Researcher: The target is small ubiquitin-related modifier.

Target sequence: MSDTEAKPSTEDLGDKKEGEYIKLKVIGQDSSEIHFKVKMTTHLKKLKESYCQRQGVPMNSLRFLFEGQRITDNHTPKELGMEEEDVIEVYQEQTGGHSRI

Starting binder sequence: QKIFIFAAGFPEDLGISLYFEVDKNGKIVAYMFMYDEDDEEDLELIKEMEKKRKEFSKEQLKEIEKIEKEYKKDYKKYKKLLKKEKQ

In silico complex, binder last:
Amino acid sequence: MSDTEAKPSTEDLGDKKEGEYIKLKVIGQDSSEIHFKVKMTTHLKKLKESYCQRQGVPMNSLRFLFEGQRITDNHTPKELGMEEEDVIEVYQEQTGGHSRI
Amino acid sequence: QKIFIFAAGFPEDLGISLYFEVDKNGKIVAYMFMYDEDDEEDLELIKEMEKKRKEFSKEQLKEIEKIEKEYKKDYKKYKKLLKKEKQ
């Protein structure tokens, strides 16, 4: 028996698995939910784009909030302190300062 | 409880794939899996997900294919909306 217990040896490849992805829910005002699986270090721009494509609306027509904070394109789940099963709320972008309260 | 990871390209220009799980009730739950096209580990994970497609039952595969068609249909609508706004 050969000694194959010597590791296949690029250990940095083994570290990037399941712990780096979390599941997020994106909930619209119509109570629709779209589920995402994302890396903790990935910019959330792709999430915002994919949601808009799924909804059939332009990217700049929506705001994405996590715990009341607006998500920018360059934010990552790690920067925002997101955890597994966290919720992103989606709102229509409002014009000027005329929010409906 | 039993999680099956399964990916299908959609749409490739966004680095997004579909990822499917079976929940506690046996229901298919679809996720939009965001991957990095330049990350070899992400690409390899997608390949492994594709191999797991065979682990689903025929009835589960029919439901998955229905979901894939709905996502593609929505993407086609979105592309038409973008094209219309150019005018």

Modeller: Every structure and every effect on binding described here comes from computation, not experiment.

Researcher: The first round puts Y31H, Y35N and Y78H into the binder. What happens?

Modeller: They are predicted to destabilize the complex greatly, so the starting design remains the template, the best so far. There, Tyr31 lies against target Lys23, His35 and Phe36, Tyr35 makes a backbone hydrogen bond to target Lys46, and Tyr78 covers target Cys52 and Gln53. Smaller side chains may sacrifice packing, but the variant cannot be placed reliably.

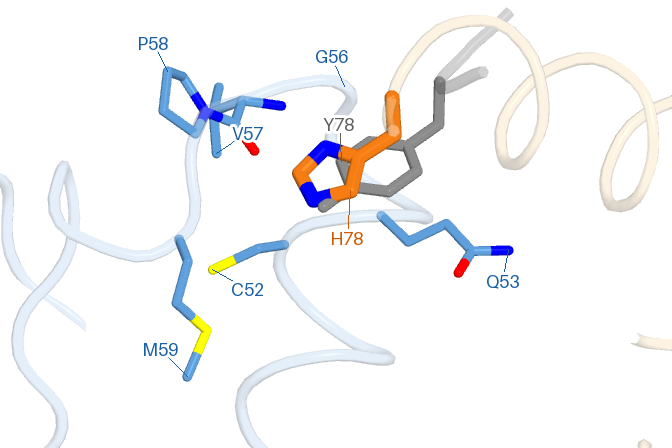
Y78H near target Cys52 and Gln53, with the old side chain gray, the new one orange and target residues blue. These views use one predicted model apiece and draw its polar contacts as dashes; only those that persist from model to model count as bonds in the text.

Researcher: What about D39N, D42A and L81F?

Modeller: A large predicted loss, with an uncertain binding position. In the template, both aspartates form salt bridges with target Lys39, Asp42 hydrogen-bonds to target Tyr21, and Leu81 rests on target Gly56. Removing both charges beside a lysine is a plausible cause, though the bulkier phenylalanine could contribute.

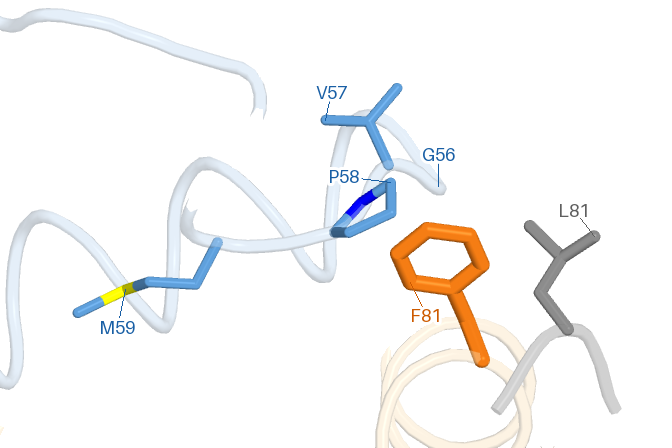
L81F, overlaid on the template's pose, near target Gly56, Val57 and Pro58.

Researcher: How do A30N, F33Y and L45A fare?

Modeller: They score far below the template. Its Phe33, on the third strand, contacts target Tyr21 and Lys37, and its Leu45 meets the same tyrosine, while Ala30 only grazes target His35. The hydrophobic cover around that tyrosine may suffer, but there is no dependable model of the new contacts.

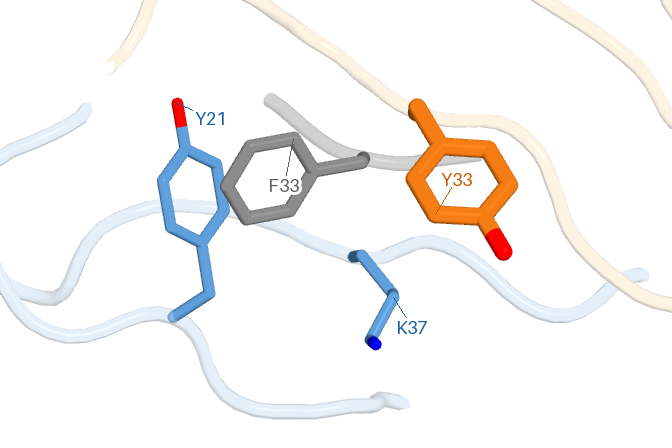
F33Y beside target Tyr21 and Lys37.

Researcher: And L14E with A30N?

Modeller: The pair is computed to be about neutral and is not kept. Where Leu14 hardly reaches the target, Glu14 gains a salt bridge and a backbone hydrogen bond with target Lys46, while Asn30 stays peripheral. Losses elsewhere may offset this: binder Glu21 loses its salt bridge to target Lys23, and binder Met32 leaves target Ile34 and Ser50.

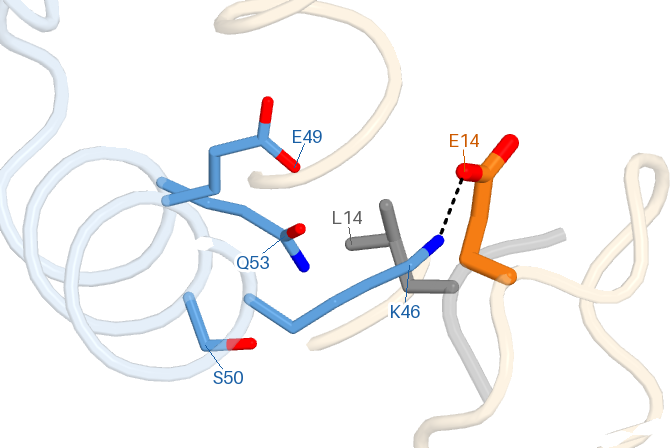
L14E near target Lys46, Glu49, Ser50 and Gln53.

Researcher: What comes of E21Y, F33V and Y35D?

Modeller: The modelled interface deteriorates sharply, leaving no trustworthy arrangement. The substitutions remove the acid paired with target Lys23 and the ring lying against target Tyr21 and Lys37, and alter the loop residue bonded to target Lys46. Any of these could matter.

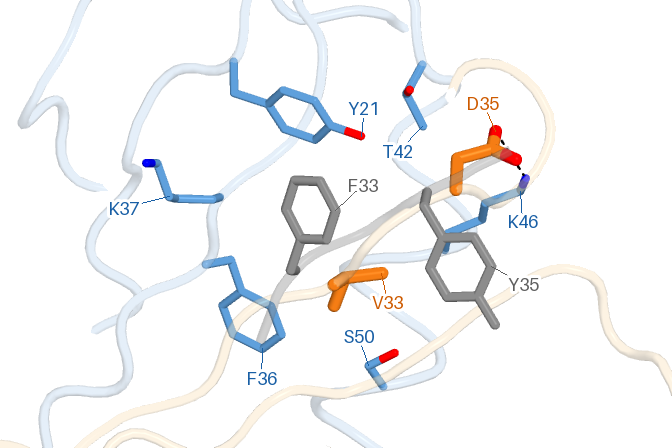
F33V and Y35D with target Tyr21, Lys37 and Lys46.

Researcher: Next are E21N, Y71S and Y78W.

Modeller: These are computed to be unfavorable. Asn21 cannot keep the salt bridge to target Lys23, serine probably cannot cover target Arg54 as Tyr71 does, and tryptophan may fit poorly at target Cys52 and Gln53. These are inferences, since the variant's placement is unresolved.

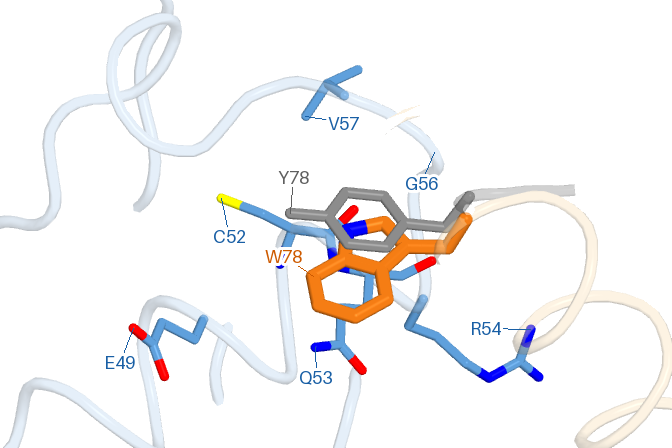
Y78W, overlaid on the template's pose, near target Cys52, Gln53 and Arg54.

Researcher: What if L14E comes with E41L and D74N?

Modeller: That scores far below the template, without a reliable binding geometry. Binder Asp74 forms a salt bridge with target Arg54, which asparagine cannot, while Glu41 has no persistent target contact. L14E is tolerated alongside A30N, so suspicion falls on the other two, but neither is isolated.

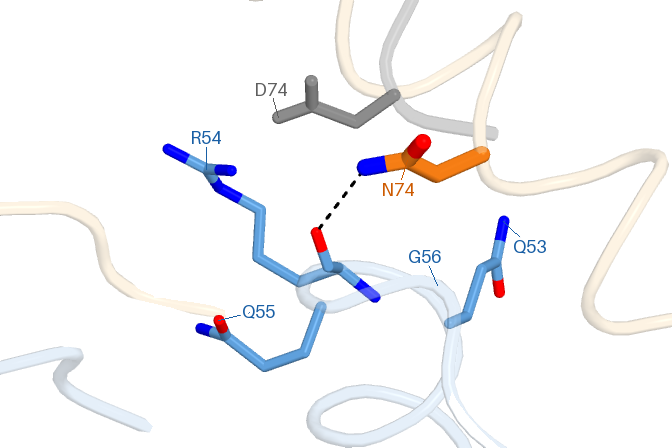
D74N near target Gln53, Arg54 and Gln55.

Researcher: How about L14K and D39E?

Modeller: They are predicted to destabilize the complex severely. Lysine adds positive charge near target Lys46, and glutamate lengthens the acid paired with target Lys39. Repulsion or altered reach could be responsible, though the new contacts cannot be assigned.

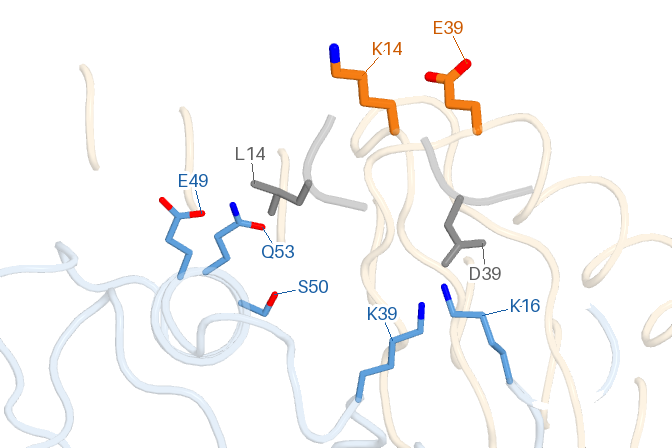
L14K and D39E, overlaid on the template's pose, with target Lys39, Glu49 and Gln53.

Researcher: And L14R with M34L?

Modeller: A predicted gain, and this becomes the template. Like the methionine, Leu34 sits among target Phe36, Val38, Lys46 and Leu47 and hydrogen-bonds, backbone to backbone, with target Lys37. Arg14 only brushes target Lys46. Branched, less flexible leucine may suit this hydrophobic pocket better, but the two substitutions are not tested separately.

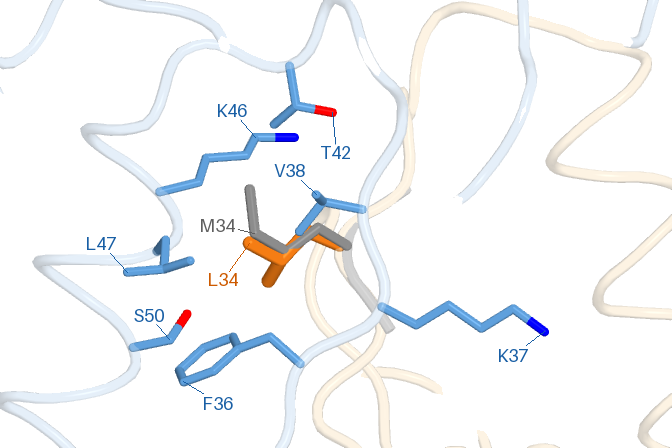
M34L among target Phe36, Val38, Lys46 and Leu47.

Researcher: What do D36E, E37D and D39N do?

Modeller: They are computed to be strongly unfavorable, and the binder's position becomes uncertain. In this template loop, Glu37 pairs with target Lys46 and Asp39 with target Lys39, while Asp36 skirts both. Shortening one bridging acid and neutralizing the other may disrupt both salt bridges.

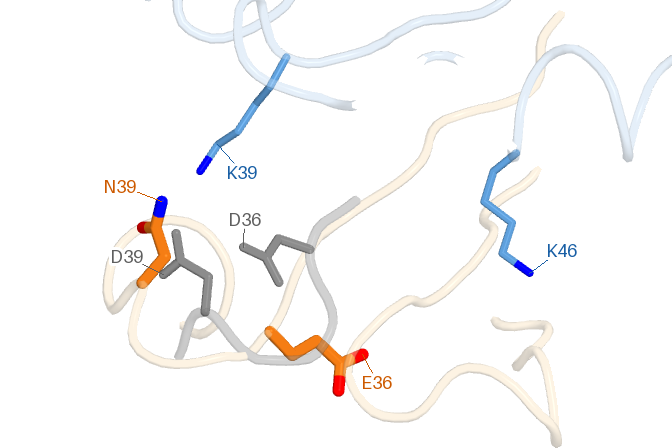
D39N and D36E with target Lys39 and Lys46.

Researcher: Next, M32G and L34E.

Modeller: A large predicted loss, with no credible placement. Binder Met32 lies against target Ile34, Phe36 and Ser50, and both it and Leu34 pair with the target's strand through their backbones. Glycine removes a side chain and tends to loosen strands, while glutamate would bury a charge, so the central anchor probably suffers.

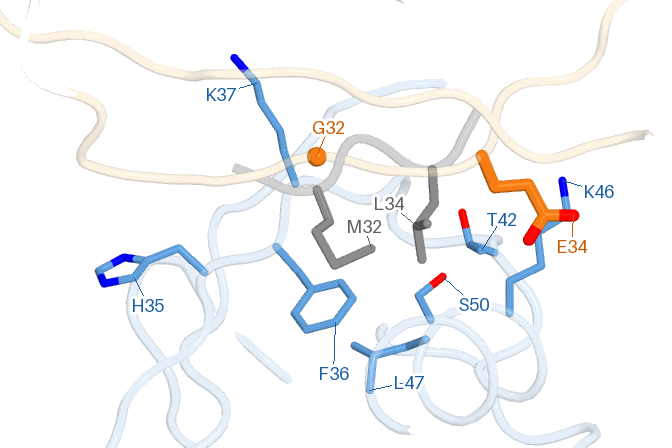
L34E and M32G, overlaid on the template's pose, with target His35, Phe36, Lys37 and Leu47.

Researcher: What about Y19H, D74A and E85L?

Modeller: The modelled interface improves, and all three enter the template. His19 keeps the tyrosine's packing and hydrogen bond with target Lys37, and Leu85 still meets target Pro58. Ala74 rests against target Arg54 in place of the salt bridge, so that bridge appears dispensable here. Binder Glu21 also gains a salt bridge to target Lys37, and binder Tyr78 reaches target Gly56. No single substitution can take the credit.

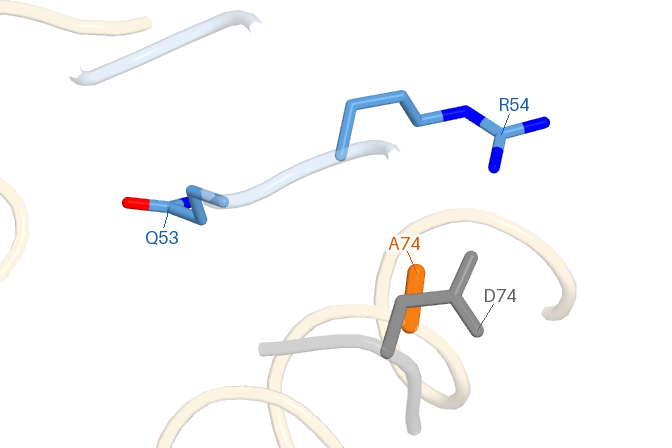
D74A beside target Gln53 and Arg54.

Researcher: How do H19W, Y31E and L85I compare?

Modeller: They score far below the new template. Trp19 and Ile85 keep their partners, target Lys37 and Pro58. Glu31 retains target His35 and forms a salt bridge with target Lys37, but no longer covers target Lys23. Binder Glu21 loses that lysine too, and binder Met32 loses some packing. A new charge pair may be poor compensation for the aromatic ring.

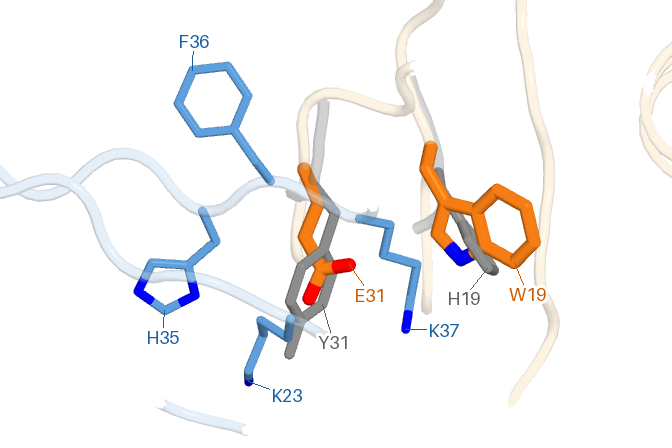
Y31E and H19W with target Lys23, His35, Phe36 and Lys37.

Researcher: And E21D, D42E and Y75K?

Modeller: The modelled interface deteriorates greatly. The shorter Asp21 loses the salt bridges to target Lys23 and Lys37. The longer Glu42 keeps the hydrogen bond to target Tyr21 but loses the bridges to target Lys17 and Lys39. Lys75, like the tyrosine, contacts target Gln53. This suggests that an acid's reach matters along with its charge.

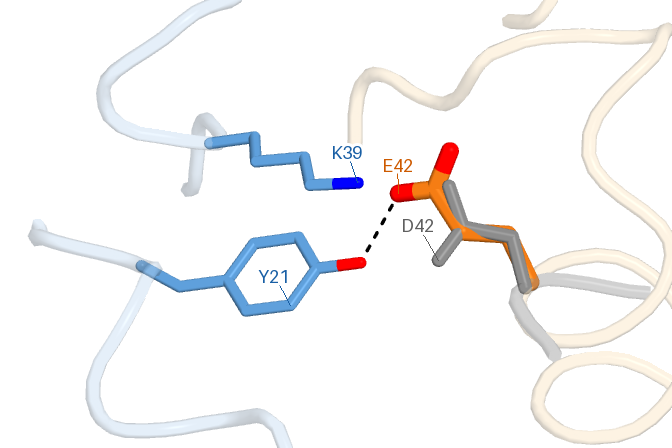
D42E near target Tyr21 and Lys39, with the template overlaid on the variant's pose.

Researcher: What follows from P11L, S17G and A30V?

Modeller: They are predicted to stabilize the complex and are carried into the template. Leu11 now grazes target Gln53, position 17 still has no lasting contact, and Val30 skims target His35 as alanine does. Binder Arg14 gains a backbone hydrogen bond to target Lys46, while binder Glu21 and Tyr31 lose target Lys37. These contacts do not clearly explain the gain.

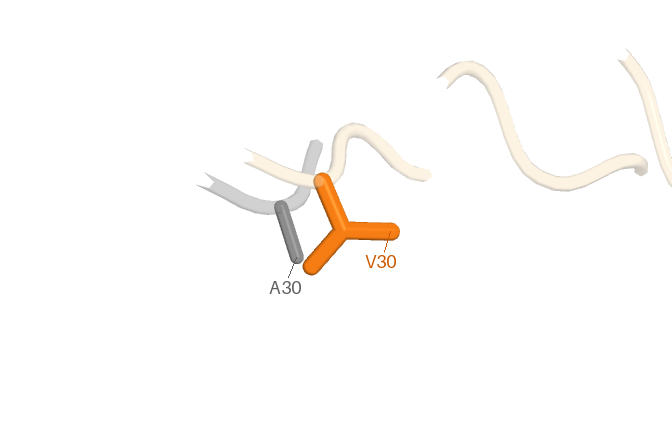
A30V, with no target residue close enough to be drawn.

Researcher: Next are D39Q, L45F and Y75L.

Modeller: A predicted loss. Gln39 gives up the salt bridge to target Lys39, Phe45 loses leucine's faint contact with target Tyr21, and Leu75 stays on target Gln53. Binder Gly15 and Glu37 also lose their bonds to target Lys46. A weaker hold on both lysines may outweigh a new bridge from binder Arg14 to target Glu49.

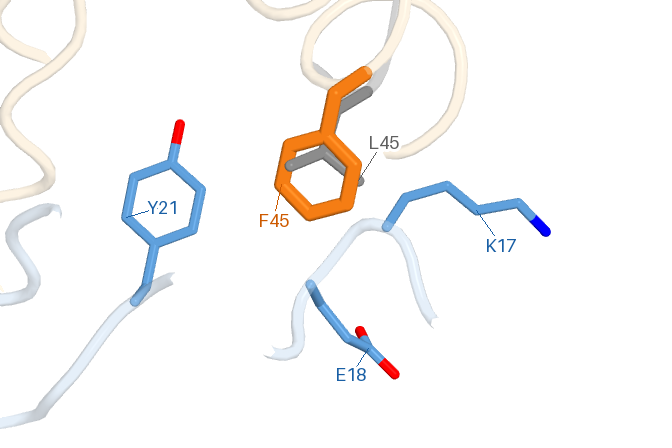
L45F near target Lys17, Glu18 and Tyr21.

Researcher: What about F33Y, D36N and D42A?

Modeller: Together they are computed to be highly unfavorable. Tyr33 keeps the ring's packing and adds a hydrogen bond to target Lys37, and Asn36 remains marginal. Ala42, however, loses both target Tyr21 and Lys39, although binder Glu41 picks up that lysine. Losing Asp42 is a plausible cause, but binder His19, Glu21 and Tyr31 each lose a contact too.

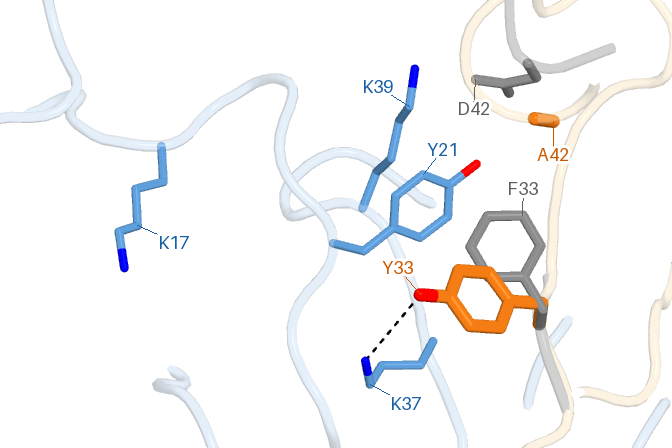
F33Y and D42A with target Tyr21, Lys37 and Lys39.

Researcher: And H19W, V30Q and Y78A?

Modeller: The variant scores below the template. Trp19 adds contact with target Tyr21, and Gln30 stays at the edge of target His35. Ala78 loses the tyrosine's packing against target Cys52 and Gln53, which may be the cost. Contacts also shift elsewhere, with binder Phe33 leaving target Lys37 and binder Arg14 losing its bond to target Lys46.

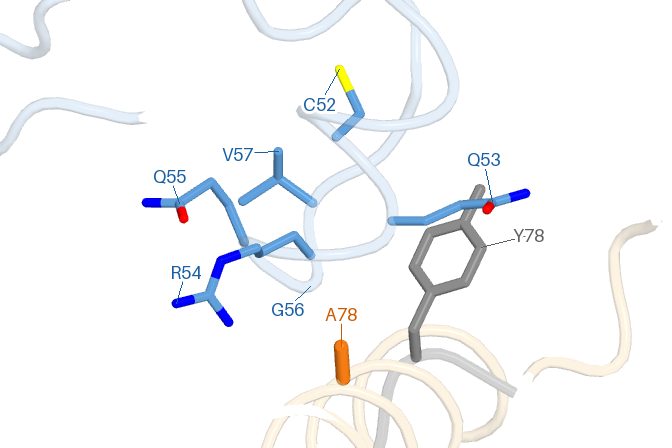
Y78A near target Cys52, Gln53 and Gly56.

Researcher: Which design comes out best overall?

Modeller: The template carrying P11L, L14R, S17G, Y19H, A30V, M34L, D74A and E85L. It scores far above the starting design, and its interface is predicted with confidence.

Final binder sequence: QKIFIFAAGFLEDRGIGLHFEVDKNGKIVVYMFLYDEDDEEDLELIKEMEKKRKEFSKEQLKEIEKIEKEYKKAYKKYKKLLKKLKQ

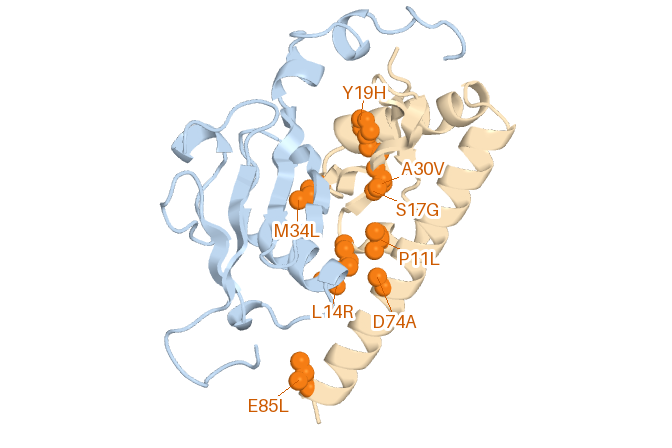
The final complex, with the target pale blue, the binder pale orange and side chains that differ from the start as orange spheres.

Researcher: What does this target want from a binder?

Modeller: The predictions favor a binder strand that pairs with the backbone of target His35 and Lys37. Hydrophobic Met32 and Leu34 on that strand fill the groove around target Phe36, while aromatic Tyr31 and Phe33 cover target Lys23, His35, Tyr21 and Lys37.

Around this core, they favor acids of suitable length facing the target's lysines: binder Glu21 for Lys23, binder Glu37 for Lys46, and binder Asp39 and Asp42 for Lys39, with Asp42 also bonding to target Tyr21. Backbone hydrogen bonds from binder positions 14, 15 and 35 further hold target Lys46. On the binder's third helix, tyrosines 71, 75 and 78 cover target Cys52 through Arg54, Leu81 meets target Val57, and alanine suffices at 74.

They disfavor variants that put glycine or charge into the pairing strand's anchors, shrink its aromatics or the helix tyrosines, or neutralize or resize the acids facing lysines. Because the substitutions come in groups, each preference at a single position remains an inference.